A phenylalanine on one of the target's helices lent a greasy patch to a site otherwise rich in polar and charged side chains. The target was a DNA-binding MarR family transcriptional regulator from Bacillota, possibly just one domain of it, and the binder was a 122-residue nanobody, numbered here sequentially along its chain.

Target sequence: MNSSQAILLSHIYQSIEEHIEINRKYLEKTMALSGPSVTNLLNGLEKSGFITRSSNPDDGRNLRIDLTAKAKQFLSERSDAFSKSEELITQGMSDAEKAMFASLLTRAFENVEKQPPK

Starting nanobody: QVQLQESGGGLVQPGGSLRLSCSASGSVFSIYTYGWYRQALGKQRELVANIYPNGVTRYIDSVKGRFTISRDNAKNMVYLQMNSLKPEDTAVYFCNAALFFGGRPLEKYRYWGQGTQVTVSS

Backbone model:
Amino acid sequence: MNSSQAILLSHIYQSIEEHIEINRKYLEKTMALSGPSVTNLLNGLEKSGFITRSSNPDDGRNLRIDLTAKAKQFLSERSDAFSKSEELITQGMSDAEKAMFASLLTRAFENVEKQPPK
Amino acid sequence: QVQLQESGGGLVQPGGSLRLSCSASGSVFSIYTYGWYRQALGKQRELVANIYPNGVTRYIDSVKGRFTISRDNAKNMVYLQMNSLKPEDTAVYFCNAALFFGGRPLEKYRYWGQGTQVTVSS
């Protein structure tokens, strides 16, 4: 599981939790990835047993994706580890400082994810 | 801490329009994802729309084409334009701010307004 796959899986999870259909153009824009790159990540997630897919005969632009138990466990463990690390790193920061730190970390990860593969 | 205050709710006939406003203060406006949620009587709160810092919007299916979420970073305002209102849109509407990381909201950086009532009735 690479970082781009984990981020894509998190987007899938959040879309399911919010009852929003997963739209391919949304994933391309929010992750700054090409359509083929999104397809490759989805294929990898399915092959590794994190998702299952089915066709959407009514709208080919929306994806019918389900999370497996393996995916739900992975996301739970990742969330717990992130929360604990953030608490330790941000001790003594105000609420405003913690929010800015989290925002800057998001930007840093996005800059790394925009690098060409390999 | 983000403080959110909604306004613009009211009573409207089916087919009518309303514009909800949300004023945000207390932190850097531009880093948050803003959203509107609604809660009908006896139901769970549900997402209506989100607008992310990069300008991307998402809507639940039942409001697509009728509702438009927007943000004005210069005025620290979030809006929900609601057109073609239906009785099933009747609910308390809540403004929400959340910091997203890795595609998921960080719940400790999620904030809610007190809500504004929208009633669609003839």
């Amino acid at each position: 599981m690479n970082s781009s796959q984990a981020i894509l899986l998190s987007h899938i999870y959040q879309s399911i939790e919010e009852h929003i259909e997963i739209n391919r153009k949304y994933l391309e824009k929010t992750m700054a990835l090409s359509g083929p790159s999104v397809t490759n990540l989805l294929n990898g997630l399915e092959k590794s047993g994190f998702i299952t897919r089915s066709s959407n005969p009514d709208d080919g632009r929306n994806l019918r994706i389900d999370l497996t138990a393996k995916a739900k466990q992975f996301l739970s463990e990742r969330s717990d580890a992130f929360s604990k690390s953030e608490e330790l790193i941000t001790q003594g920061m105000s609420d405003a400082e913690k929010a800015m730190f989290a925002s800057l970390l998001t930007r840093a990860f996005e800059n790394v994810e925009k690098q060409p593969p390999k | 801490q983000v403080q959110l205050q909604e306004s613009g709710g009211g009573l409207v006939q089916p087919g009518g329009s309303l514009r909800l406003s949300c004023s945000a203060s207390g932190s850097v406006f531009s880093i948050y994802t803003y959203g509107w949620y609604r809660q009908a009587l006896g139901k769970q709160r549900e997402l209506v729309a989100n607008i992310y810092p990069n300008g991307v919007t998402r809507y639940i299916d039942s409001v697509k084409g009728r509702f438009t979420i927007s943000r004005d970073n210069a005025k620290n305002m979030v809006y929900l334009q609601m057109n073609s209102l239906k009785p099933e849109d009747t609910a308390v509407y809540f403004c929400n701010a959340a910091l997203f990381f890795g595609g998921r909201p960080l719940e400790k950086y999620r904030y809610w307004g007190q809500g504004t009532q929208v009633t669609v009735s003839s």

All structures and binding effects were computed estimates, and experiments would be needed to confirm them. In each round, a script made one or more substitutions in the best design so far, called the reference, which at first was the starting nanobody.

In round 1, the p.Phe101Ser variant's predicted affinity for the target decreased. The binder's Phe101, in CDR3, had nestled among the target's Phe82, Leu105, Thr106 and Phe109. With serine there, the complex could not be modelled reliably. A small hydroxyl side chain probably left this largely hydrophobic patch uncovered.

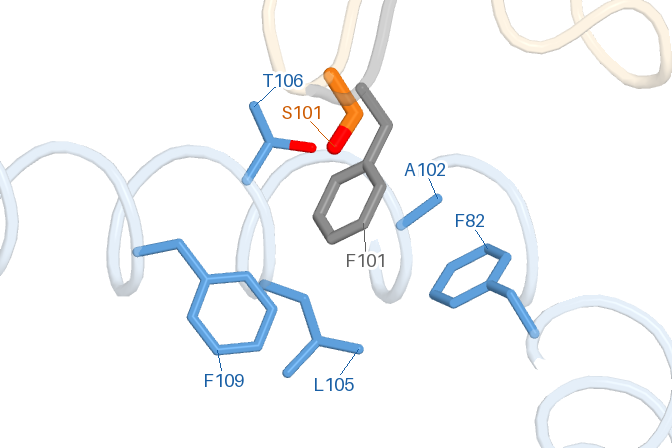
Close-up of p.Phe101Ser with target Phe82, Leu105, Thr106 and Phe109, showing the old side chain in gray, the new one in orange and target residues in blue. Only one of the repeated predictions is pictured each time, with dashes for its possible hydrogen bonds; the text goes by what most predictions agree on, which may be fewer bonds.

In round 2, judged against the reference, p.Pro105Leu conferred diminished predicted binding. Pro105 of CDR3 had rested against the target's Gln14, whereas the leucine variant had no dependable placement. Leucine may have suited the local loop shape poorly, but the contacts did not reveal the cause.

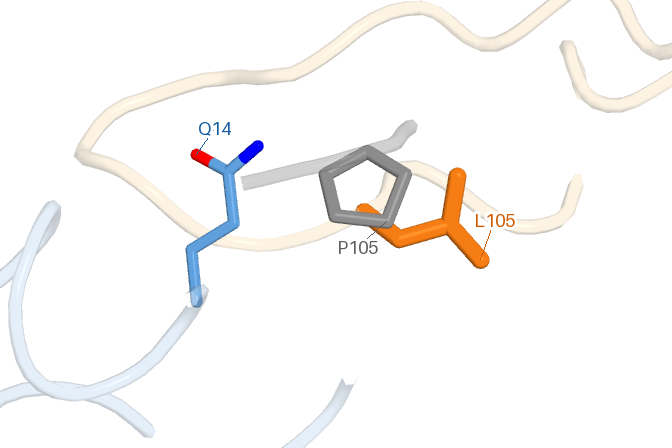
Close-up of p.Pro105Leu with target Gln14.

In round 3, the predicted effect of p.Phe101Asn + p.Tyr109Asn was weaker binding. Besides the ring at 101, this removed CDR3's Tyr109, which had hydrogen-bonded to the target's Glu86 and lain against Lys98 and Ala99. No trustworthy complex emerged. Short amides presumably replaced neither aromatic surface, although their separate costs were unknown.

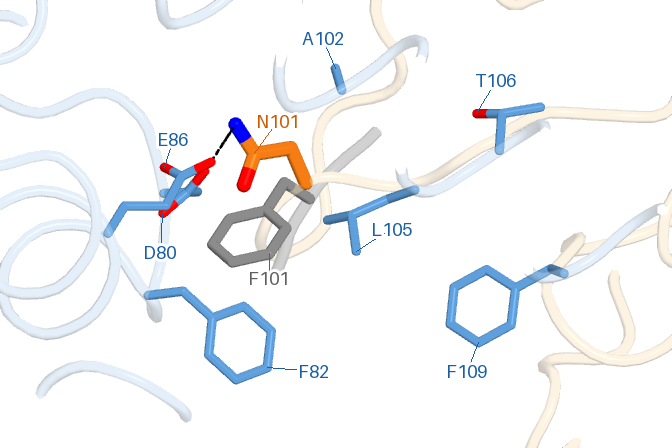
Close-up of p.Phe101Asn with target Phe82, Glu86, Leu105, Thr106 and Phe109.

In round 4, following p.Pro105Ser + p.Leu106Asn, the complex showed impaired predicted binding. These CDR3 neighbours had touched the target's Gln14 and Phe82, respectively, and the variant's position on the target was uncertain. Making both polar plausibly sacrificed nonpolar contact, though either could have been responsible.

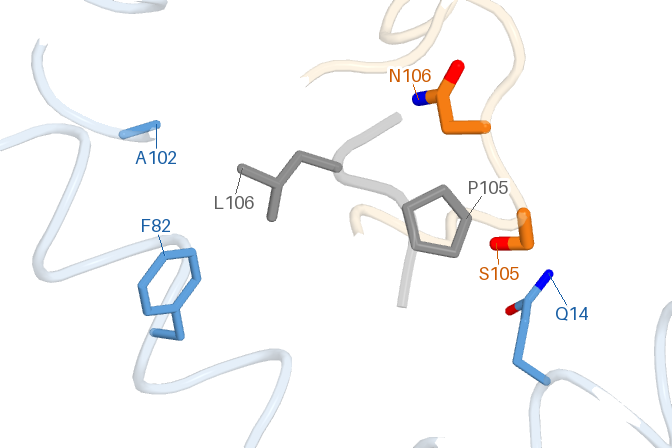
Close-up of p.Pro105Ser + p.Leu106Asn, laid onto the reference pose, with target Gln14, Phe82 and Ala102.

In round 5, the p.Arg58Tyr + p.Phe101Gln mutant honestly looked like a step backward in predicted binding. Arg58, in CDR2, had hydrogen-bonded to the target's Ser15 and the backbone of Glu21 while leaning on Ile20 and Tyr26. The variant gave no reliable model. Tyrosine lacks arginine's multiple hydrogen-bond donors, but another polar residue at 101 might alone have explained the decline.

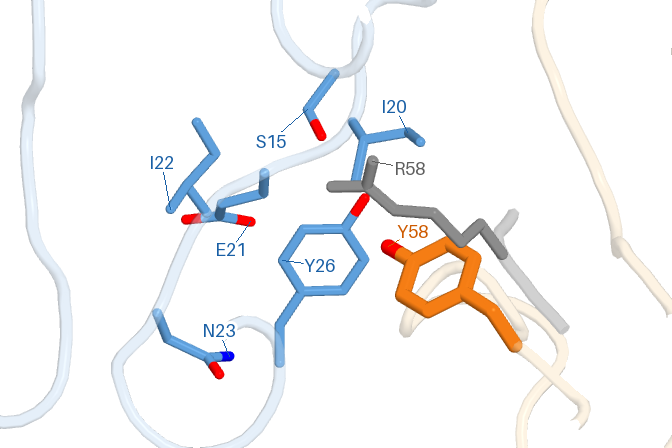
Close-up of p.Arg58Tyr with target Ser15, Ile20, Glu21 and Tyr26.

In round 6, when p.Gly102Gln was introduced into the reference, predicted binding improved. The CDR3 glycine had only grazed the target's Ile7 and Ser10. Glutamine lay against Ile7 and hydrogen-bonded to the target's Arg78, while the binder's Arg104 gained a hydrogen bond to the backbone of target Leu75. A flexible chain with a polar tip apparently suited this mixed surface, and the variant became the reference.

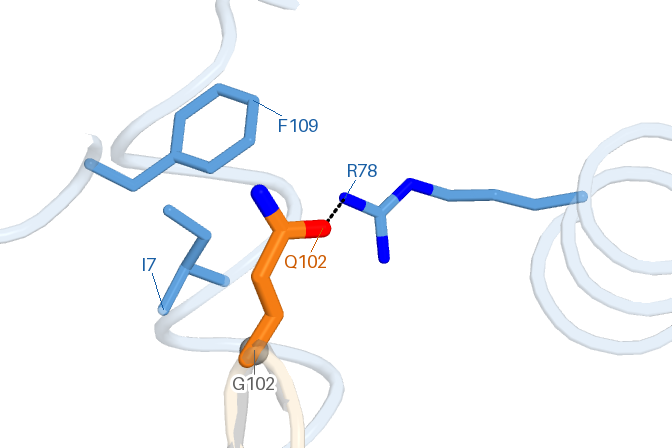
Close-up of p.Gly102Gln with target Ile7, Arg78 and Phe109.

In round 7, the p.Arg58Gly variant's computed affinity decreased sharply. In the reference, the binder's Arg58 kept its earlier contacts and also hydrogen-bonded to the target's Tyr26. Glycine had no side chain to offer, and no convincing complex was found. Made alone, this substitution suggested that the arginine anchored CDR2.

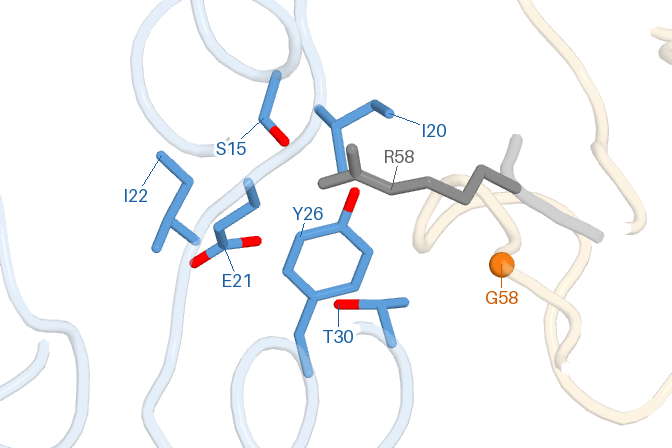
Close-up of p.Arg58Gly with target Ser15, Ile20, Glu21 and Tyr26.

In round 8, relative to the reference, p.Tyr109Lys conferred greatly diminished predicted binding. The binder's tyrosine had donated a hydrogen bond to the target's Glu86 and covered Lys98 and Ala99; the lysine variant could not be placed with confidence. Lysine might in principle have paired with Glu86, but it lacked the flat ring and may have been repelled by Lys98.

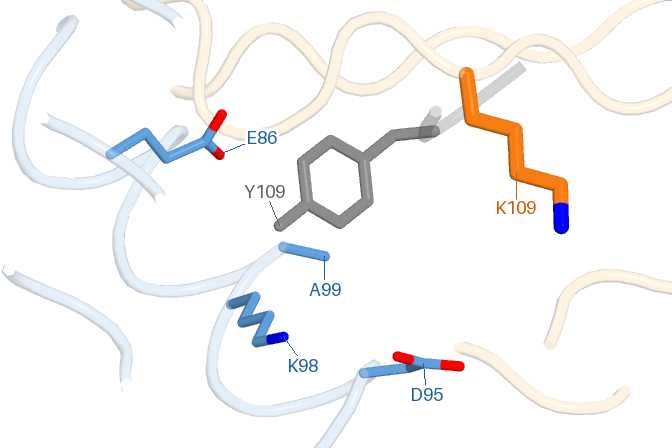
Close-up of p.Tyr109Lys, laid onto the reference pose, with target Glu86, Asp95, Lys98 and Ala99.

In round 9, the expected effect of p.Phe100Gln was neither stronger nor weaker binding. This CDR3 position lost its contact with the target's Gln14 but kept a backbone hydrogen bond to Thr106. Elsewhere, the binder's Tyr52 met target Tyr26, and its Arg104 lost the bond to target Leu75. The ring at 100 thus seemed dispensable, but with no gain the reference stayed unchanged.

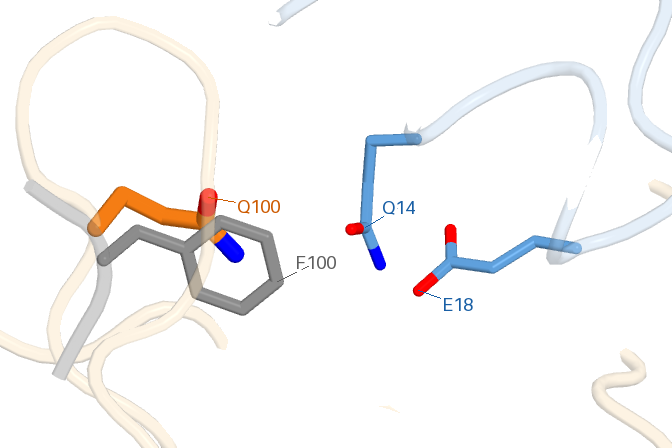
Close-up of p.Phe100Gln with target Gln14 and Glu18.

In round 10, following p.Ile31Ala, the complex showed improved predicted binding. Ile31 of CDR1 had contacted the target's Ala99, Met100 and Ser103; alanine touched Ser103 and Arg107. The binder's Ser30 gained a hydrogen bond to Arg107, and its Leu99 shifted from target Ala99 to Ala102 and Ser103. Less bulk perhaps let the loops settle more comfortably along this helix. The alanine was carried forward.

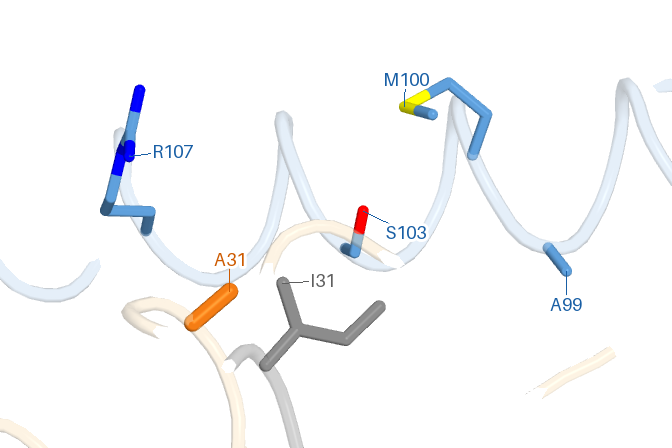
Close-up of p.Ile31Ala with target Ala99, Met100, Ser103 and Arg107.

In round 11, the p.Gly103Asn + p.Lys108Tyr mutant frankly looked like a large step backward in modelled binding. Both CDR3 residues had made only glancing contact, Gly103 with the target's Ser10, His11 and Gln14, and Lys108 with Glu86. The variant's pose was unresolved, and such faint contacts explained little. Crowding at 103 and lost charge attraction at 108 were both possible.

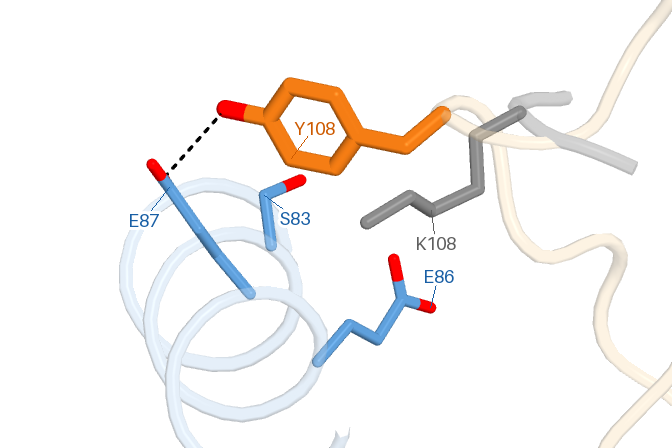
Close-up of p.Lys108Tyr with target Ser83, Glu86 and Glu87.

In round 12, when p.Ala31Gly + p.Arg58Ser was introduced, predicted binding declined steeply. The binder lost the methyl group facing the target's Ser103 and Arg107, along with the long side chain spanning Ser15, Ile20, Glu21 and Tyr26. No credible complex remained. Round 7 made the arginine the likelier cause, though the glycine was not tested alone.

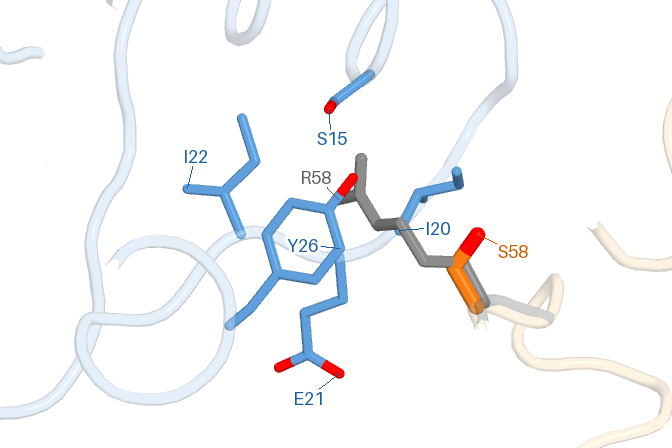
Close-up of p.Arg58Ser with target Ser15, Ile20, Glu21 and Tyr26.

In round 13, the p.Leu99His variant's expected affinity decreased markedly. Leu99 of CDR3 had sat against the target's small Ala102 and Ser103, and with histidine the modelling settled on no dependable arrangement. A rigid, polar ring probably fitted this stretch of helix less well than an aliphatic chain.

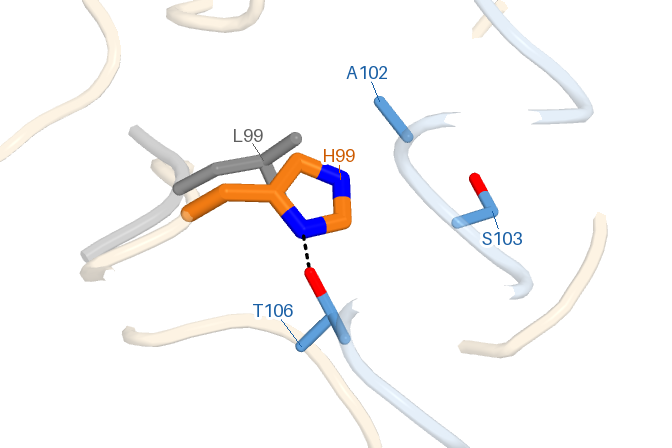
Close-up of p.Leu99His with target Ala102, Ser103 and Thr106.

In round 14, judged against the reference, p.Phe100Arg + p.Gln102Trp conferred much diminished predicted binding. Arg100 kept contact with the target's Gln14 and formed a salt bridge with Glu18. Trp102 touched the target's Ala6, Ile7 and Arg78 but gave up the hydrogen bond to Arg78. The binder's Tyr52 gained a hydrogen bond to target Gln14, yet its Lys64 lost a salt bridge with target Glu21, and its Arg104 let go of target Ser10 and Leu75. Attractive local contacts apparently came at a cost elsewhere, which could not be assigned to either substitution.

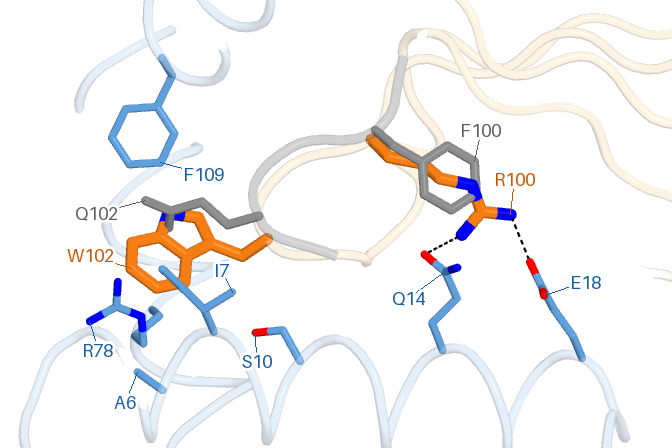
Close-up of p.Phe100Arg + p.Gln102Trp with target Ala6, Ile7, Gln14, Glu18 and Arg78.

In round 15, the predicted effect of p.Val28Leu + p.Pro105Ile was stronger binding. In CDR1, valine had reached only the target's Met100, while leucine also reached Ser103 and Leu104. Ile105 kept contact with target Gln14 and added a backbone hydrogen bond to it. The binder's Arg110 gained a salt bridge with target Glu18, its Phe100 moved from Gln14 to His11, and its Arg104 lost the bond to Leu75. Longer hydrophobic reach at 28 may have helped, as may isoleucine's branching near the backbone, absent from the leucine of round 2. Neither substitution was isolated, and both entered the reference.

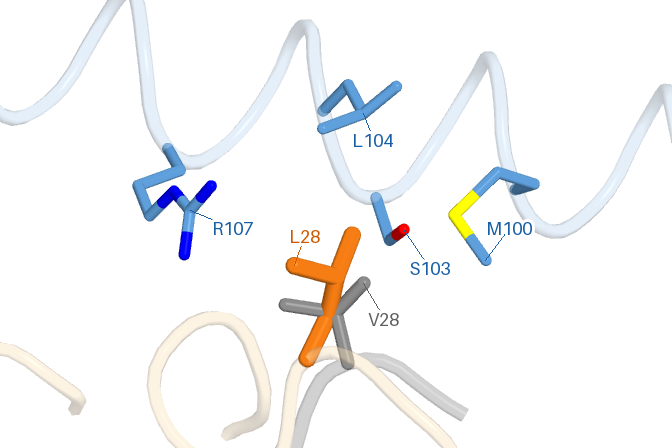
Close-up of p.Val28Leu with target Met100, Ser103, Leu104 and Arg107.

In round 16, following p.Tyr109Asn, the complex showed severely impaired predicted binding. The binder's Tyr109 had hydrogen-bonded to the target's Glu86 and lain over Ala99 and Ala102; the asparagine variant yielded no reliable structure. As with lysine, hydrogen-bonding ability was evidently insufficient without tyrosine's shape and ring surface.

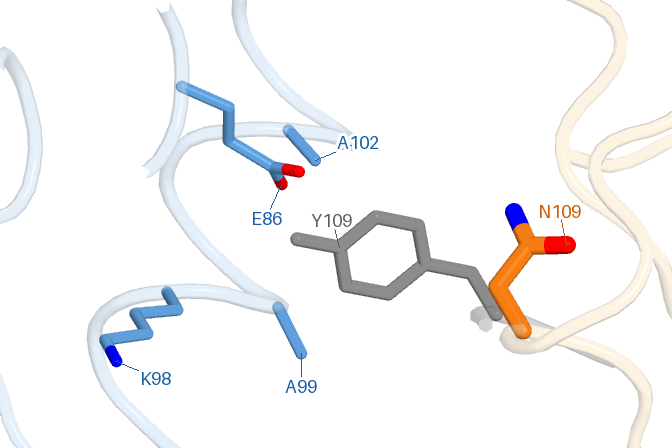
Close-up of p.Tyr109Asn, laid onto the reference pose, with target Glu86, Lys98, Ala99 and Ala102.

The best design overall was the round 15 variant, carrying p.Val28Leu + p.Ile31Ala + p.Gly102Gln + p.Pro105Ile. Its predicted binding was far better than the starting nanobody's, and its interface was modelled with confidence.

Final nanobody: QVQLQESGGGLVQPGGSLRLSCSASGSLFSAYTYGWYRQALGKQRELVANIYPNGVTRYIDSVKGRFTISRDNAKNMVYLQMNSLKPEDTAVYFCNAALFFQGRILEKYRYWGQGTQVTVSS

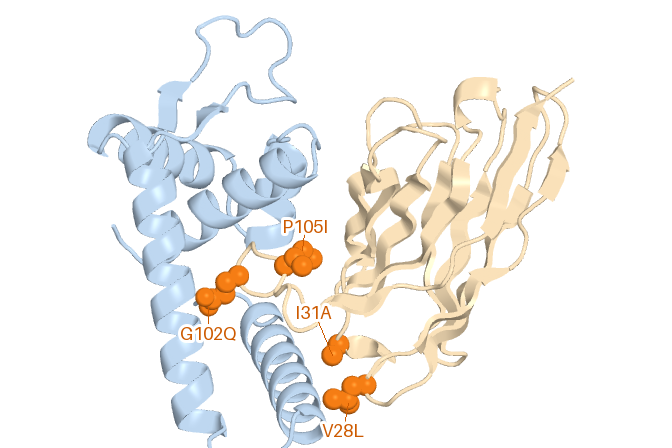
The whole final complex, with the target in pale blue, the binder in pale orange and side chains that differ from the start as orange spheres.

Taken together, the predictions favoured a binder that kept its apparent anchors: aromatic Phe101 against the target's Phe82 and Phe109, Tyr109 bonded to target Glu86, long, hydrogen-bonding Arg58 beside target Ser15, Ile20, Glu21 and Tyr26, and aliphatic Leu99 against target Ala102 and Ser103. Around these, they favoured a small alanine at binder position 31 and glutamine at 102 beside target Ile7, although its bond to Arg78 was absent from the final model. Leucine at 28 and isoleucine at 105 were favoured as a pair, and position 100 tolerated glutamine.

The predictions argued against small polar residues at 101, lysine or asparagine at 109, stripping the side chain from 58, histidine at 99, leucine at 105, and the combination of arginine at 100 with tryptophan at 102. On this target, the modelled gains came from adjusting the fit around the anchors while leaving the anchors themselves in place.